A lone histidine sits on a strand of the target, a bacterial PTS EIIB type-2 domain-containing protein, amid aliphatic side chains, acidic residues and accessible backbone groups. The binder modelled against this site is a nanobody. Structures and binding outcomes alike are predictions here, with no affinity measurement behind them.

The target sequence is: MSSAKYRALVCCRAGMGSSAMLKIKCDQVINEEGYSIATETGNLDAIQDFDGDLVITMSDLAEELLADAKIAHVAGIRNIVDKKEIKEQLEAFLEAVEA

The starting nanobody is: QVQLQESGGGLVQPGGSLRLSCAASGFTVSRALMNWVRQAPGEGREWVSSIKADVDYTYYADSVKGRFTIARDNVKNTLYLLMDSLKSDDTAVYYCARGVGLRLRDIDRFASWGQGTQVTVSS

Numbering runs sequentially along each chain, without an antibody scheme. The binder's CDR3 lies along target K70 to H73, CDR2 covers target L66, and R31 of CDR1 forms a salt bridge with target E95. Each step modifies the current lead, initially the starting nanobody, and is compared with it.

The first step pairs V100N with R103V in CDR3. Binder V100 rests on target V97, while R103 lies against target I71 and hydrogen-bonds to the backbone of I47, Q48 and F50. The modelled interaction gets weaker, and no reliable pose emerges. Asparagine is less suited to nonpolar packing and valine lacks arginine's donors, so either could be responsible.

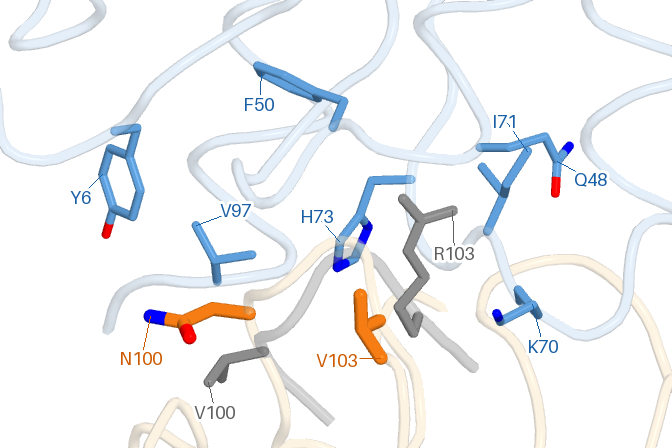
Binder R103V and V100N, with old side chains gray and new ones orange, near target residues in blue, including Q48, F50, I71 and V97. The close-ups each come from a single predicted structure, whose polar contacts are dashed; the text follows the consensus of the predictions, so the two can differ.

Next come A32P in CDR1 and Y59R in CDR2. Binder A32 grazes target A96, and Y59 touches target A69 and hydrogen-bonds to the L66 backbone. Predicted binding weakens, leaving the placement uncertain. Proline may distort its loop, or arginine may replace the aromatic ring poorly.

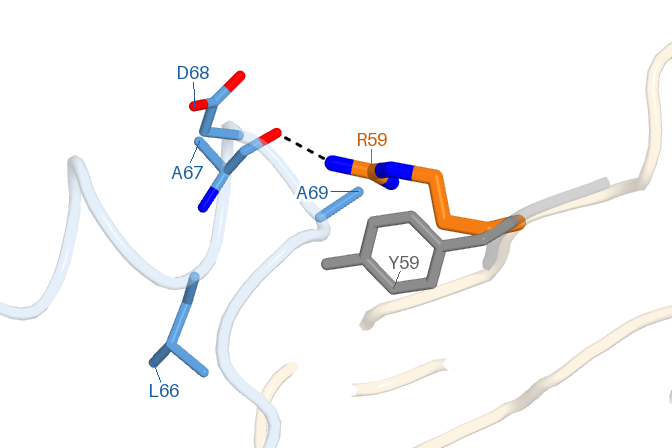
Binder Y59R beside target L66, A67, D68 and A69.

L102E alters a CDR3 leucine that nestles among target F50, D53, L54 and I71 and pairs backbone to backbone with A72. The result is a weaker modelled interaction with no dependable geometry. A carboxylate is probably costly to bury among nonpolar groups, especially beside an aspartate.

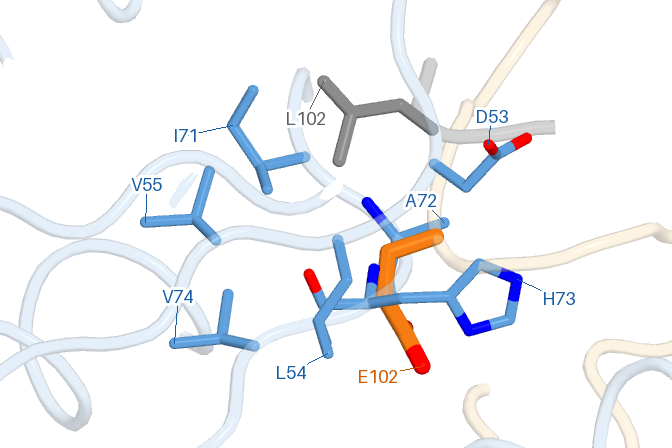
Binder L102E, overlaid on the earlier pose, among target D53, L54, I71 and A72.

A32N and K52N follow together. Binder A32 only brushes target A96, whereas K52 in CDR2 leans on target L66 and hydrogen-bonds to the I71 backbone. The computed interaction weakens, without a settled pose. Asparagine may lack the lysine's reach, although the substitutions cannot be separated.

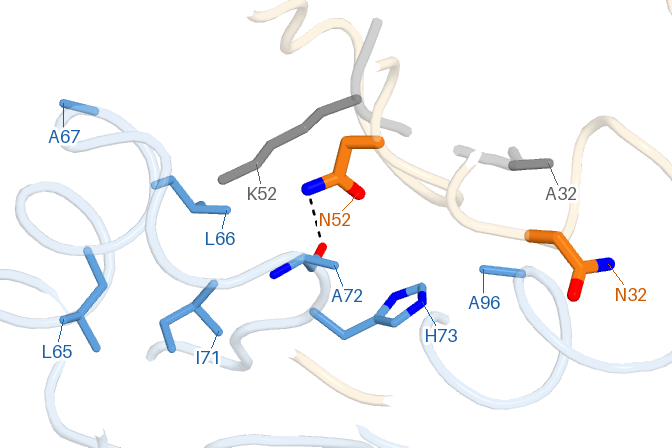
Binder K52N and A32N near target L66, I71 and A96.

D56T changes a CDR2 residue that has no lasting contact with the target. The modelled interaction gets stronger, and this variant becomes the current lead. Threonine makes no steady contact either, but the backbone of binder G99 gains a hydrogen bond to target H73. Removing a negative charge may help against an acidic target, though direct contacts at this position offer no explanation.

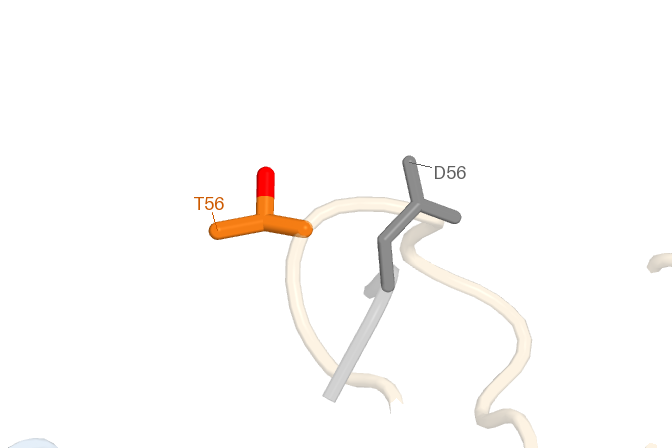
Binder D56T, with no target residue close enough to draw.

R98W and G99D replace neighbors in CDR3. Binder R98 hydrogen-bonds to the backbone of target V97, and G99 holds the new bond to target H73. Predicted binding becomes much weaker, and the complex cannot be placed reliably. Added bulk, a more negative charge and the loss of glycine's flexibility are all plausible causes.

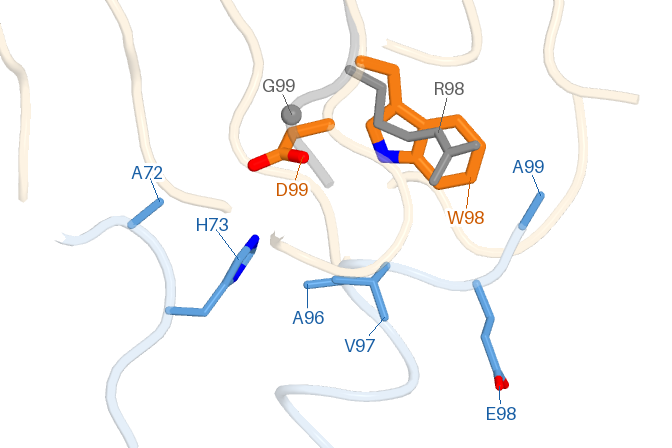
Binder R98W and G99D, overlaid on the earlier pose, near target H73, V97 and E98.

G99F changes only the glycine whose backbone meets target H73. The modelled interaction weakens sharply, with no trustworthy pose. The loop probably needs either the small size of glycine or the backbone angles it allows.

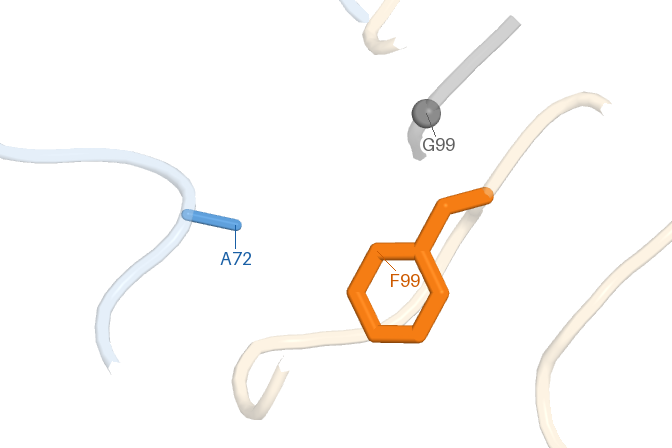
Binder G99F beside target A72.

The next step combines V100L and L104V in CDR3. Binder V100 touches target V97, while L104 lies over target A69, K70 and A72 and pairs with the K70 backbone. The modelled interaction gets much stronger, and both substitutions join the current lead. L100 still meets target V97, and V104 keeps the backbone bond and the packing on target K70 and A72.

Nearby, binder L33 now reaches target A72, Y59 shifts from target A69 to K70, and R98 moves its hydrogen bond from target V97 to E98, while L102 loses target F50. Redistributing nonpolar bulk may let the loop seat better, but neither substitution can take sole credit.

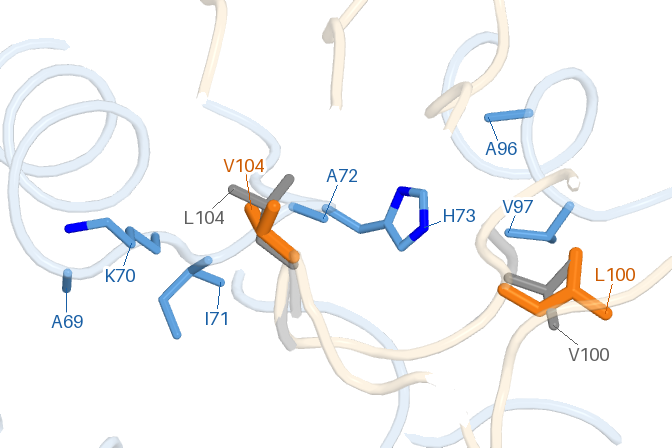
Binder L104V and V100L with target K70, A72, H73 and V97.

G99T and V104Y alter the binder glycine bonded to target H73 and the valine lying on target K70 and A72. A far weaker computed interaction follows, with no clear pose. Both replacements are larger and could crowd the close approach of the two backbones.

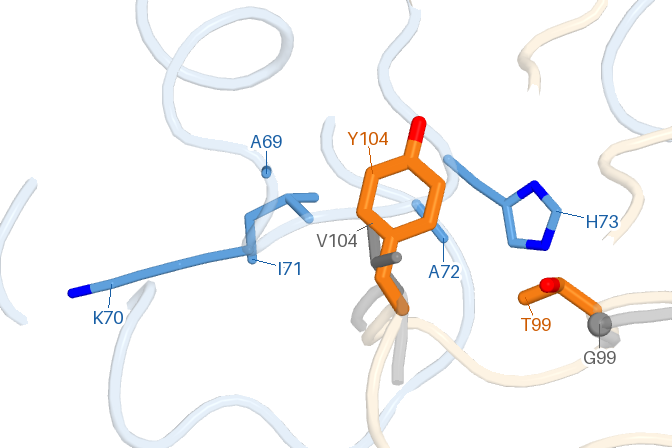
Binder V104Y and G99T along target A69 to H73.

V55G removes a binder CDR2 side chain that rests on target L66. Predicted binding weakens greatly, and the arrangement becomes uncertain. Lost nonpolar cover and a more flexible loop may both contribute.

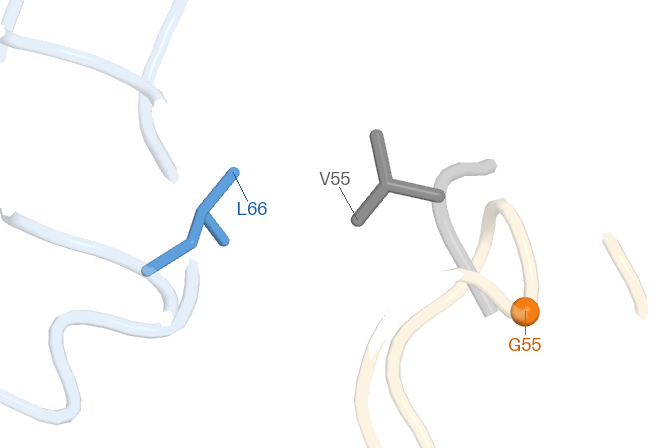
Binder V55G, overlaid on the earlier pose, beside target L66.

R103E reverses the charge of the binder residue that touches target I71 and bonds to the backbone of I47, Q48 and F50. The modelled interaction is much weaker and lacks a convincing pose. Backbone carbonyls need hydrogen-bond donors, which a glutamate side chain cannot supply, and this probably explains the loss.

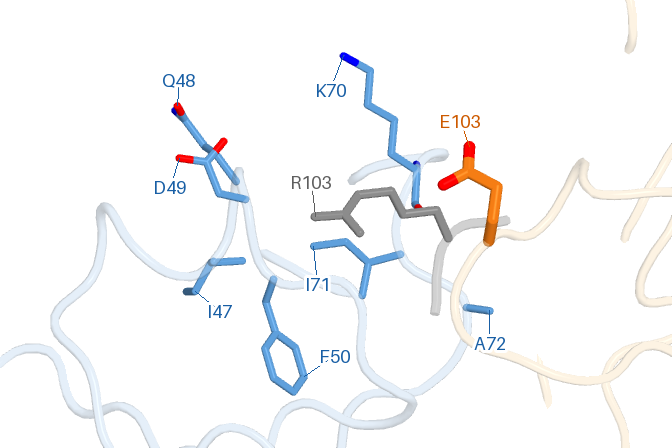
Binder R103E near target I47, Q48, F50 and I71.

R103N puts a neutral amide in place of the same arginine, facing the target backbone from I47 to F50. Again the predicted interaction weakens greatly, with no reliable placement. Since asparagine can donate hydrogen bonds, arginine's length or positive charge seems to matter too.

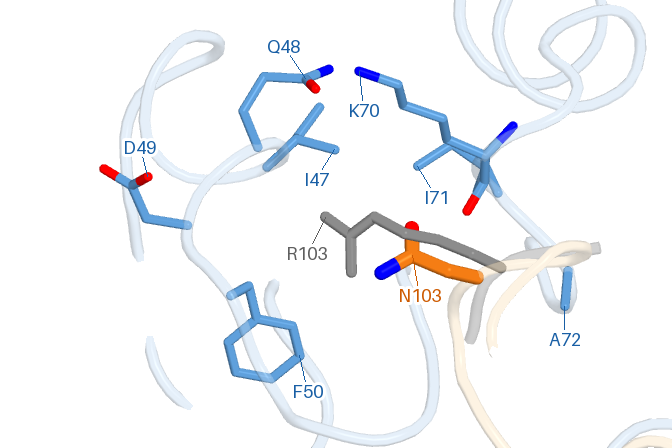
Binder R103N near target I47, Q48, F50 and I71.

R109K keeps the charge of a CDR3 residue that forms a salt bridge with target D53. The modelled interaction is essentially unchanged, and the current lead retains arginine. Lysine makes no persistent target contact, suggesting that this salt bridge contributes little.

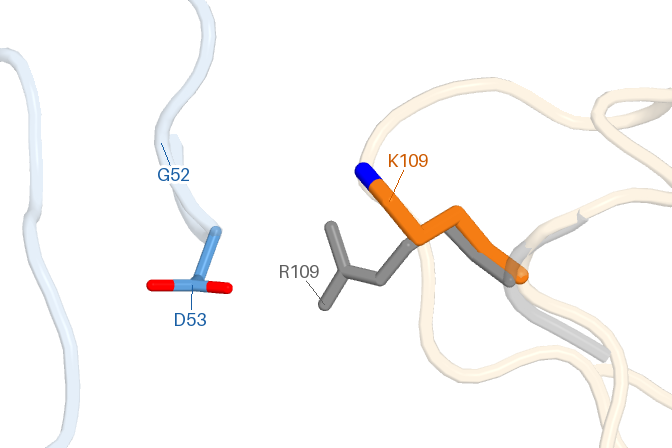
Binder R109K beside target G52 and D53.

R98F comes with the reversion L100V. Binder R98 bonds to the backbone of target E98, and L100 sits against target V97. Together they weaken the modelled interaction. F98 lies on target V97 and A99, V100 still touches target V97, and binder F27 gains target A99. The added packing apparently fails to repay the loss of the hydrogen bond, the charge or leucine's bulk.

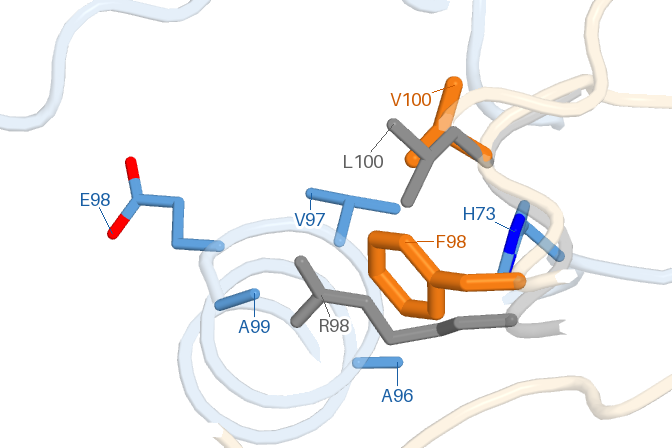
Binder R98F and L100V near target V97, E98 and A99.

Y59T shortens a CDR2 residue that contacts target L66 and K70 and hydrogen-bonds to the L66 backbone. Predicted binding gets weaker. T59 only skims target A69, and binder Y57 loses target L66 and A67. Binder K52 trades its bond to the target A72 backbone for bonds to L66, D68 and I71. The tyrosine thus seems to help position CDR2 in a way the new hydrogen bonds do not replace.

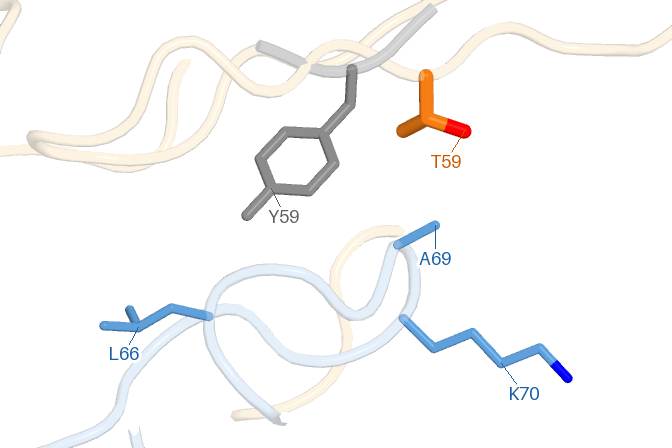
Binder Y59T with target L66, A69 and K70.

T56D restores the original aspartate at a binder position with no steady target contact. The computed interaction becomes far weaker, with no dependable pose. This agrees with the earlier D56T step, but contacts do not explain it; charge repulsion or loop conformation might.

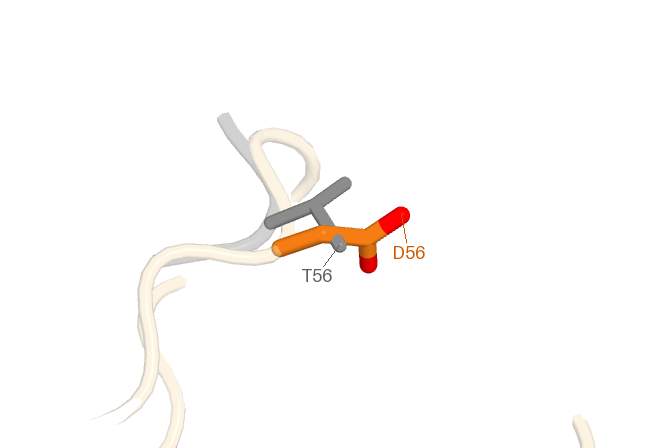
Binder T56D, overlaid on the earlier pose, with no target residue near enough to show.

L102R replaces the binder leucine that now sits among target D53, L54, V55 and I71 and pairs with the A72 backbone. The modelled interaction weakens steeply, and its geometry is unresolved. Both charges have now fared poorly here, suggesting that nonpolar fit matters more than the nearby aspartate.

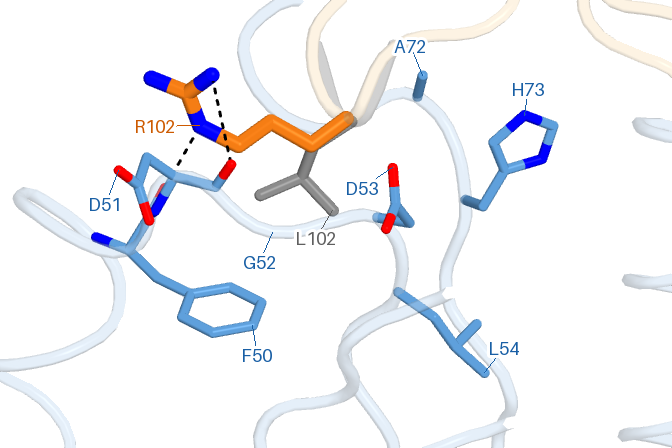
Binder L102R near target F50, D53, L54 and A72.

Y57N in CDR2 accompanies R103Y. Binder Y57 covers target L66 and A67, while R103 bonds to the target backbone at I47, Q48 and F50. Much weaker predicted binding results, without a credible pose. Losing arginine could suffice, given the earlier steps, so the effect of Y57N remains unknown.

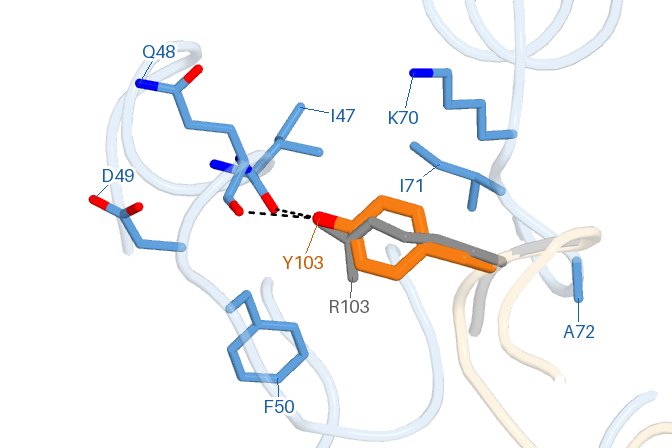
Binder R103Y near target I47, Q48, F50 and I71.

L100R introduces a charge where the binder leucine meets target V97. The modelled interaction gets much weaker. Arginine still lies against target V97 and even adds a hydrogen bond to its backbone, so the contacts do not account for the decline. Partial burial of the charge is one possible cost.

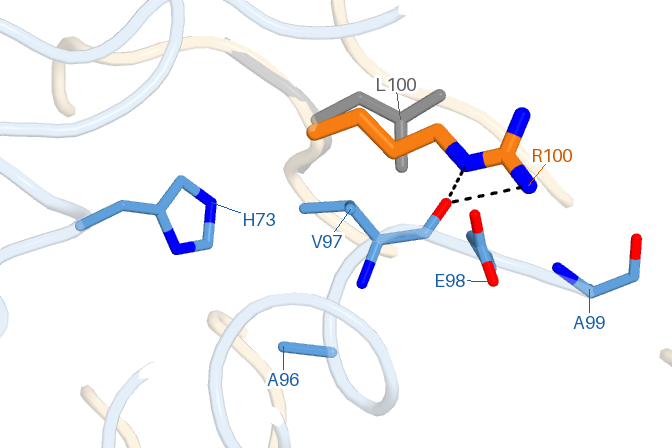
Binder L100R near target H73, A96, V97 and E98.

The best design overall carries D56T, V100L and L104V. Its modelled interaction is much stronger than that of the starting nanobody, although the interface is predicted with only moderate confidence.

Its sequence is: QVQLQESGGGLVQPGGSLRLSCAASGFTVSRALMNWVRQAPGEGREWVSSIKADVTYTYYADSVKGRFTIARDNVKNTLYLLMDSLKSDDTAVYYCARGLGLRVRDIDRFASWGQGTQVTVSS

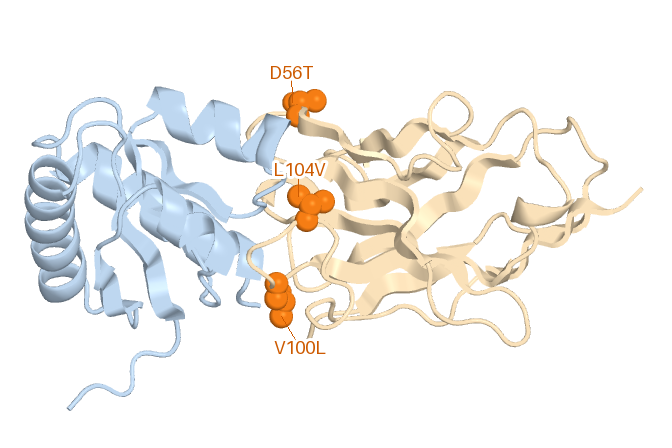
The final complex, with the target pale blue, the binder pale orange and the side chains that differ from the start as orange spheres.

The predictions favor a CDR3 that hydrogen-bonds through its backbone to target K70, A72 and H73. On the binder, they favor glycine at 99, leucine at 102 in the nonpolar patch around target L54 and I71, and arginine at 103 reaching the target backbone at I47, Q48 and F50. Binder leucine at 100 and valine at 104 are preferred as a pair. In CDR2, valine at 55 and tyrosine at 59 appear to carry the contact around target L66, and threonine is preferred to aspartate at 56.

Binder K52, Y57 and R98 are reasonable to keep, though none is tested alone, while position 109 tolerates lysine. The predictions disfavor charge at binder position 102, arginine at 100, bulk at 99, trimming the side chains at 55 or 59, and every tested replacement of R103.